# Mutating a helical minibinder against an LprI family protein

The starting design is a 64-residue minibinder that lays its second and third helices against a helical, arginine-rich face of the target, a lysozyme inhibitor LprI family protein from Sphingomonadaceae.

Target sequence: MSRRAHVMLVVLVGTFVEPAMGGGVMSPYATERQLRQCLARPANASTAAQVECQAAAGKAYDRRMNLAYAALLRRLSGPAAEKLRVAQRAWLRFRNANSEAGRALFATRQGTIYSPIFAAGQIATVRDRAIVLETQLRILAVDD

Starting design: MISKEEAKSKLNELIEKIENSSDSKELLSLADEAADLFISVDDDIIDLVSKVFKKAVEAYEKAE

Binder helix 2 offers acidic side chains to the target's Arg85 and Arg89, and hydrophobic ones to Tyr69, Ala70 and Leu73. Helix 3 runs from the target's Arg63 and Asn66 across Leu92 to Arg93. All structures and binding effects here are computed, not measured.

Each trial mutates the baseline, the best design so far. Mutated residues are always the binder's, and their contact partners the target's.

## Trial 1: aspartate 32 to tryptophan

Asp32, on helix 2, forms salt bridges with Arg85 and Arg89. With tryptophan there, the design is predicted to bind far worse, and no reliable complex emerges. A bulky, neutral ring is probably a poor substitute for a carboxylate beside these arginines.

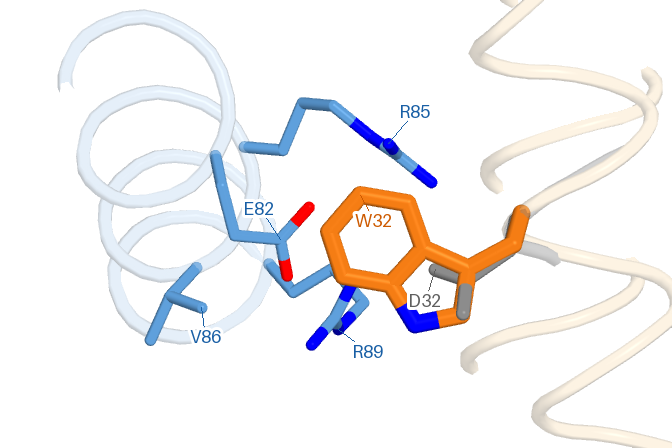
Aspartate 32 to tryptophan, overlaid on the baseline pose, with the old side chain gray, the new one orange and target residues, including Arg85 and Arg89, blue. The close-ups each come from a single predicted structure, whose polar contacts are dashed; some don't hold up in repeat predictions, and the text doesn't count them.

## Trial 2: aspartate 47 to glutamate, glutamate 64 to arginine

Asp47, on helix 3, pairs with Arg63 but lies near the like-charged Asp62, while the terminal Glu64 pairs with Arg93. Predicted binding is essentially unchanged, and the baseline stays. Glu47 only grazes Lys59 and Arg63, and Arg64 brings positive charge near Arg93. The binder's Glu61 picks up the salt bridge to Arg93, which may compensate.

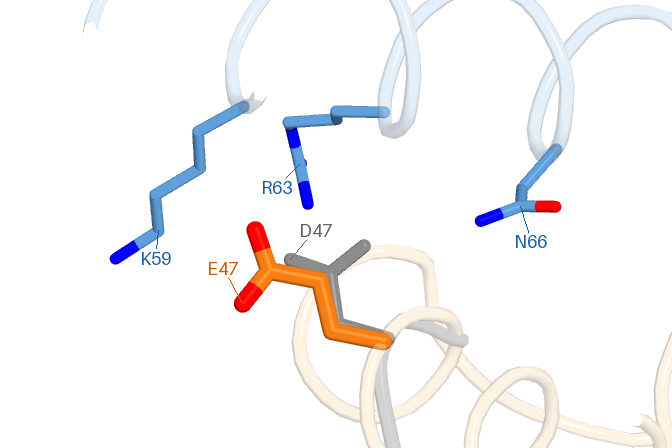
Aspartate 47 to glutamate, with target Lys59, Arg63 and Asn66.

## Trial 3: phenylalanine 53 to tyrosine

Phe53, midway along helix 3, packs against Gln88, Arg89 and Leu92. The tyrosine variant is predicted to bind far better and becomes the baseline. Its ring packs only on Gln88 in this model, so the contacts do not explain the gain, though a hydroxyl plausibly suits such polar surroundings.

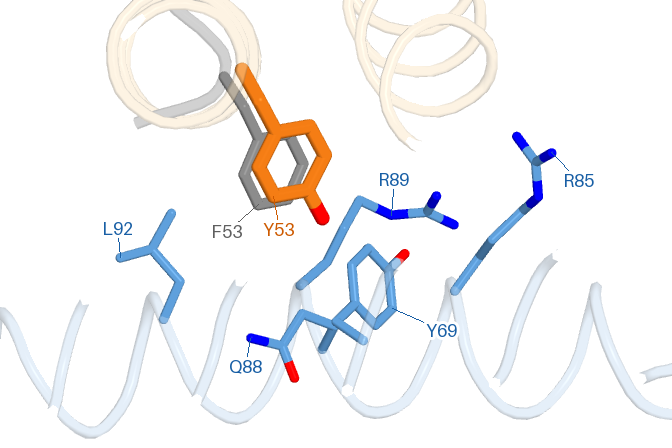
Phenylalanine 53 to tyrosine, with target Gln88, Arg89 and Leu92.

## Trial 4: lysine 54 to phenylalanine

Lys54 makes a salt bridge with Asp62 and rests against Leu92. Phenylalanine is predicted to bind much worse, leaving no dependable pose. Lysine probably fits because it offers both a hydrocarbon stem for the leucine and a positive tip for the aspartate, which an aromatic ring cannot match.

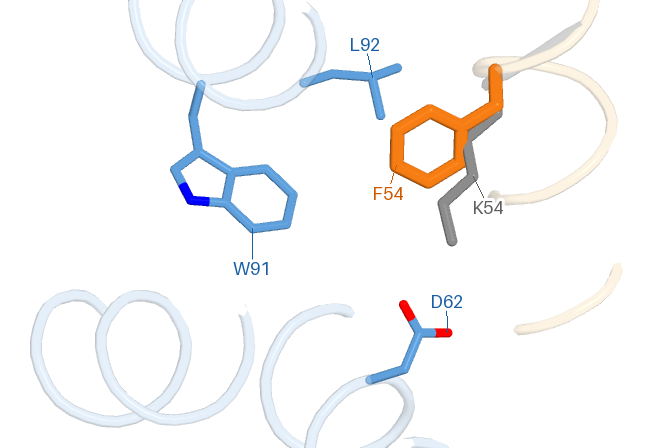
Lysine 54 to phenylalanine, overlaid on the baseline pose, with target Asp62, Trp91 and Leu92.

## Trial 5: alanine 35 to aspartate, aspartate 47 to glutamate

Ala35, on helix 2, hardly reaches Tyr69, Leu73 and Arg85, and Asp47 still pairs with Arg63. Together the mutations are predicted to bind better, and both are carried forward.

Asp35 hydrogen-bonds to Tyr69 and forms salt bridges with Arg85 and Arg89, while Glu47 switches to Lys59. The binder's Tyr53 also gains a hydrogen bond to Arg89. The added charge beside the arginines is an attractive explanation, but this trial cannot separate the two mutations.

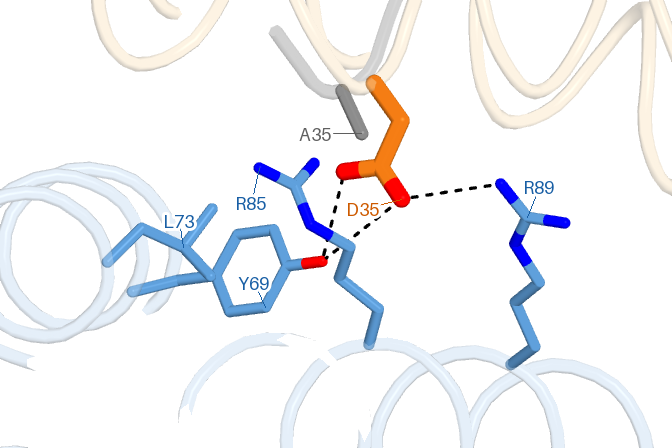
Alanine 35 to aspartate, with target Tyr69, Arg85 and Arg89.

## Trial 6: aspartate 35 to serine, glutamate 61 to asparagine

Asp35 engages Tyr69, Arg85 and Arg89, and Glu61, late in helix 3, pairs with Arg93. This variant is predicted to bind worse. Ser35 keeps the hydrogen bond to Tyr69 and Asn61 makes one to Arg93, but the salt bridges at both positions are gone. Either loss of charge could be responsible.

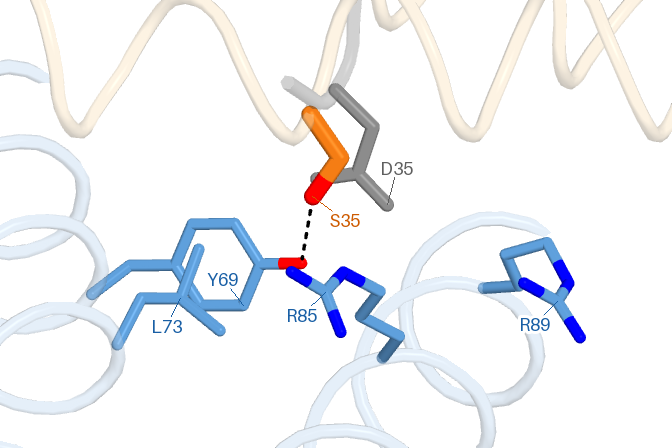
Aspartate 35 to serine, with target Tyr69, Arg85 and Arg89.

## Trial 7: isoleucine 46 to valine, glutamate 61 to isoleucine

Ile46, early in helix 3, packs against Asn66 and Leu67, while Glu61 both lies against Arg93 and pairs with its charge. The prediction is for better binding, so both mutations enter the baseline.

Val46 adds contact with Ala70, Ile61 keeps the packing on Arg93, and the binder's Glu58 gains a salt bridge to Arg95. Position 61 apparently needs no charge, perhaps because an arginine's stem offers a nonpolar surface. Neither mutation can be credited alone.

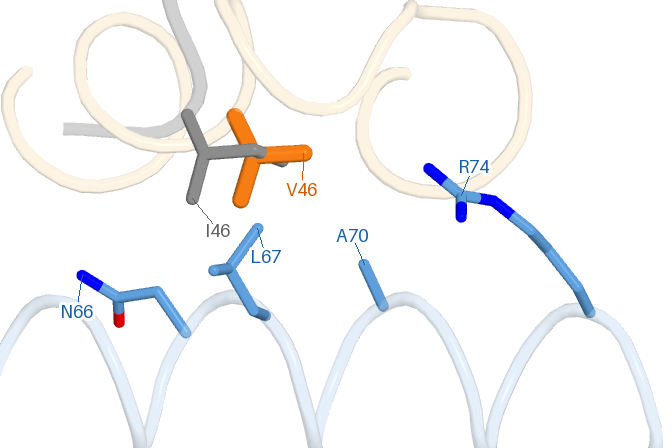
Isoleucine 46 to valine, with target Asn66, Leu67 and Ala70.

## Trial 8: tyrosine 53 to glutamine

Tyr53 now hydrogen-bonds to Arg89 and packs against it and Leu92. With glutamine, the binder is predicted to bind far worse. The new side chain only brushes those residues, and the binder shifts on the target. Polarity alone seems insufficient here without the broad ring.

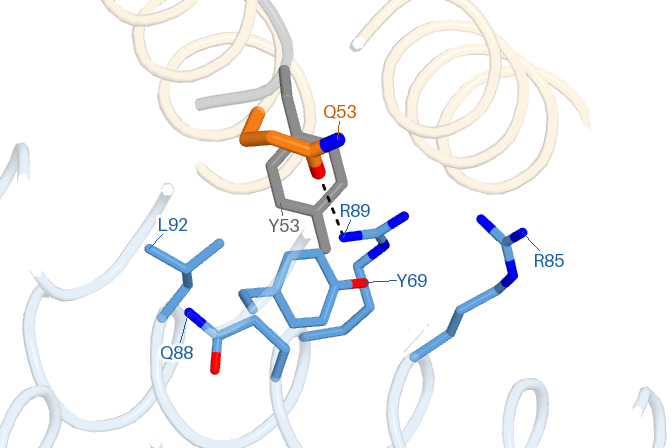
Tyrosine 53 to glutamine, with target Gln88, Arg89 and Leu92.

## Trial 9: glutamate 58 to arginine

Glu58, on helix 3, forms a salt bridge with Arg95. Reversing its charge makes little difference to predicted binding, and the baseline is kept. Arg58 merely skims Asn96, suggesting that the lost bridge is peripheral and contributes little.

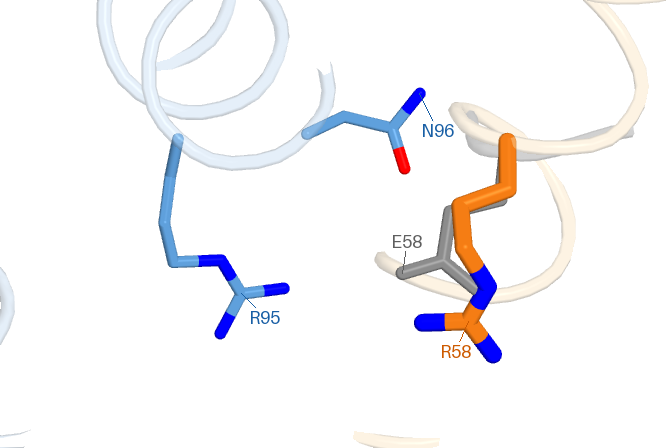
Glutamate 58 to arginine, with target Arg95 and Asn96.

## Trial 10: aspartate 35 to serine

Asp35 ties together Tyr69, Arg85 and Arg89. Serine, this time on its own, is predicted to bind worse. It retains the hydrogen bond to Tyr69 but lets go of both arginines, and the binder's Tyr53 loses Arg89 too. This isolates the value of the aspartate and suggests that its charge is what counts.

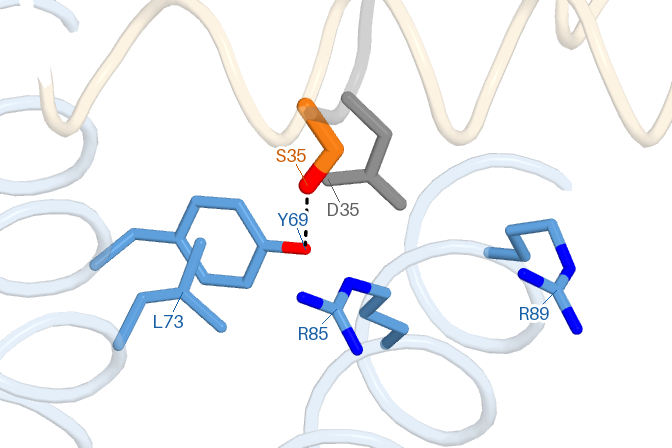
Aspartate 35 to serine, beside target Tyr69, Leu73, Arg85 and Arg89.

## Trial 11: methionine 1 to phenylalanine, serine 50 to histidine

Met1 scarcely contacts Arg74, while Ser50, on helix 3, sits against Asn66 and hydrogen-bonds to it. The pair is predicted to bind worse than the baseline.

Phe1 remains marginal, and His50 keeps Asn66 while adding a hydrogen bond to Asp62. However, the binder's Asp35 and Tyr53 both lose their links to Arg89. The larger histidine may disturb the seating of the helices, although its effect is not isolated.

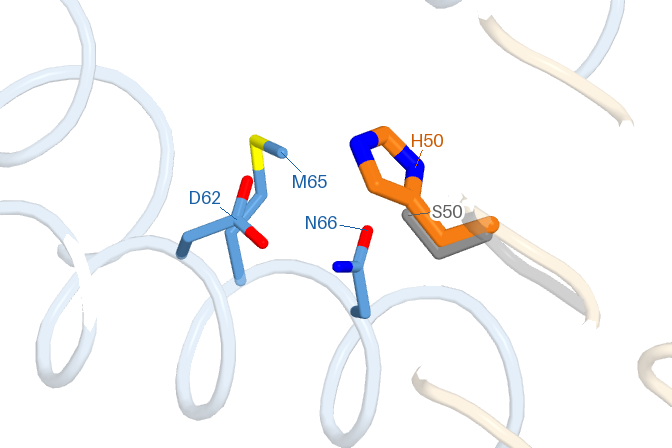
Serine 50 to histidine, with target Asp62, Met65 and Asn66.

## Trial 12: aspartate 35 to arginine, isoleucine 39 to valine

Asp35 pairs with Arg85 and Arg89, and Ile39, one turn along, packs against Leu73 and Arg74. The double mutant is predicted to bind far worse, with no trustworthy placement on the target. Repulsion between Arg35 and the target's arginines is a likely cause, though the smaller valine may also weaken packing.

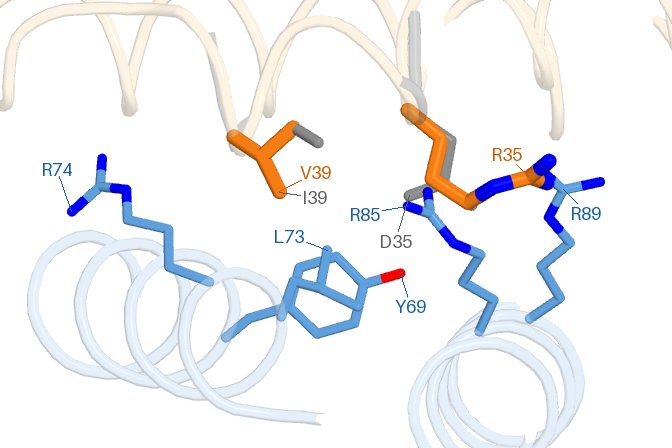
Aspartate 35 to arginine and isoleucine 39 to valine, overlaid on the baseline pose, with target Leu73, Arg74, Arg85 and Arg89.

## Trial 13: aspartate 42 to leucine, glutamate 47 to isoleucine

Asp42, in the loop before helix 3, lies just within reach of Arg74, while Glu47 now hydrogen-bonds to Asn66 near Asp62. Much worse binding is predicted, and the model finds no convincing arrangement. These modest contacts do not explain so large a loss. Removing two acids may weaken attraction to this basic face, or leucine may upset the loop.

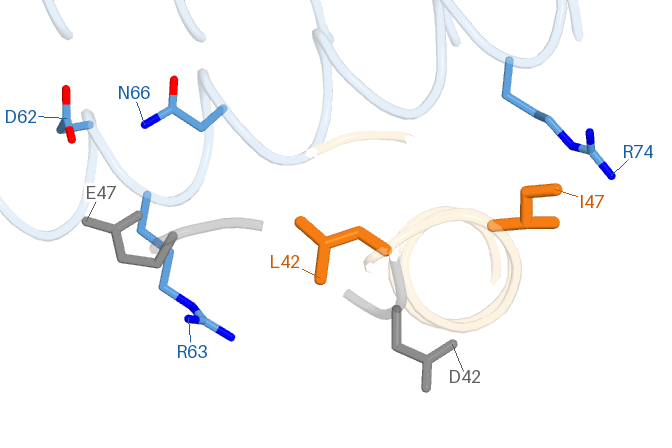
Aspartate 42 to leucine and glutamate 47 to isoleucine, with target Asp62, Arg63, Asn66 and Arg74.

## Trial 14: tyrosine 53 to leucine, isoleucine 61 to leucine

Tyr53 spans Arg89 and Leu92, and Ile61 rests on Arg93. With leucine at both positions, the design is predicted to bind far worse.

Leu53 touches only Leu92, Leu61 packs on Arg93 and Asn96, and the binder's Asp35 loses its salt bridge to Arg85. Given the glutamine result, the missing ring at 53 is the likelier cause, though position 61 could contribute.

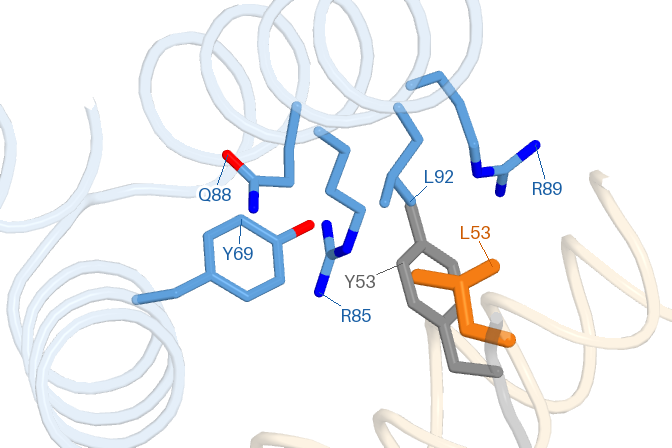
Tyrosine 53 to leucine, with target Gln88, Arg89 and Leu92.

## Trial 15: valine 57 to tryptophan

Val57, a turn beyond Tyr53, packs against Leu92. Tryptophan is predicted to bind about equally well and is not adopted. It spreads over Arg89, Leu92 and Arg93, but the binder's Tyr53 stops packing on Arg89, so the extra bulk may just trade one contact for another.

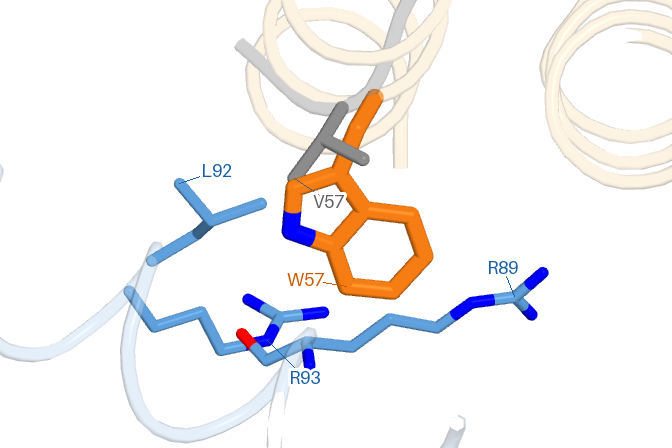
Valine 57 to tryptophan, with target Arg89, Leu92 and Arg93.

## Trial 16: glutamate 64 to aspartate

Glu64 reaches from the binder's C-terminus to form a salt bridge with Arg93. Aspartate is predicted to bind worse. It makes no stable contact, presumably because it is too short. The tolerance of arginine here in trial 2 may have depended on the binder's Glu61 taking over the bridge, which Ile61 cannot do.

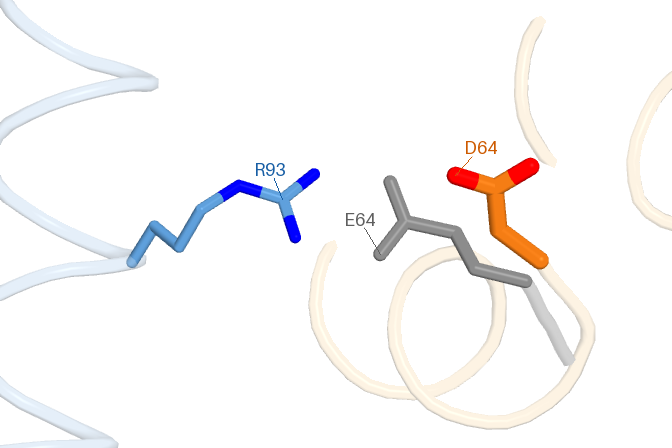
Glutamate 64 to aspartate, with target Arg93.

## Trial 17: valine 46 to leucine

Val46 sits against Asn66, Leu67 and Ala70. Leucine leaves predicted binding about level, so valine stays. The larger side chain covers the same residues, suggesting that this patch accepts aliphatic groups of differing size.

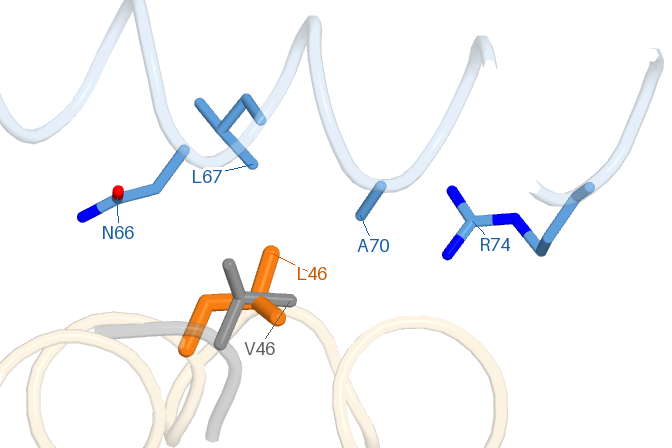
Valine 46 to leucine, with target Asn66, Leu67 and Ala70.

## Trial 18: glutamate 47 to histidine

Glu47 hydrogen-bonds to Asn66 while lying close to the like-charged Asp62. The histidine variant is predicted to bind much as the baseline does and is not kept. His47 only grazes Arg63, so relief of repulsion may offset the lost hydrogen bond.

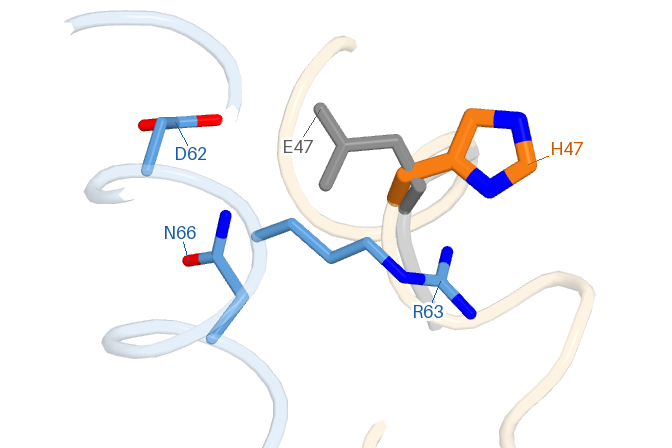
Glutamate 47 to histidine, with target Asp62, Arg63 and Asn66.

## What this target wants from a binder

The best design is the one from trial 7, carrying Asp35, Val46, Glu47, Tyr53 and Ile61. It is predicted to bind far better than the start, with a confidently modelled interface.

Final design: MISKEEAKSKLNELIEKIENSSDSKELLSLADEADDLFISVDDDIVELVSKVYKKAVEAYIKAE

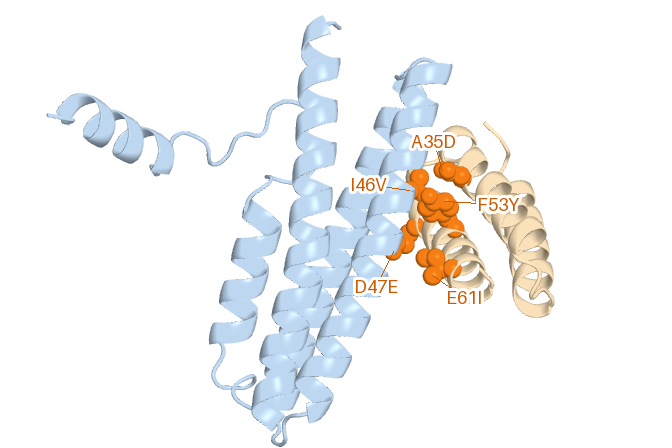
The final complex, with the target pale blue, the binder pale orange and side chains that differ from the start as orange spheres.

The predictions favor an acidic helix 2, with binder aspartates 32, 35 and 36 facing the target's Arg85 and Arg89. On helix 3 they favor tyrosine at 53 against Arg89 and Leu92, lysine at 54 for Asp62, and the reach of glutamate at 64 for Arg93.

Hydrophobic binder residues at 38, 39, 46, 57 and 61 supply the modelled packing, and a small serine at 50 meets the target's Asn66. Positions 46, 47, 57 and 58 each accept an alternative with little predicted change.

The predictions argue against neutralizing or reversing the charge at 32 or 35, dropping the ring at 53, placing an aromatic at 54, or making 42 and 47 hydrophobic together.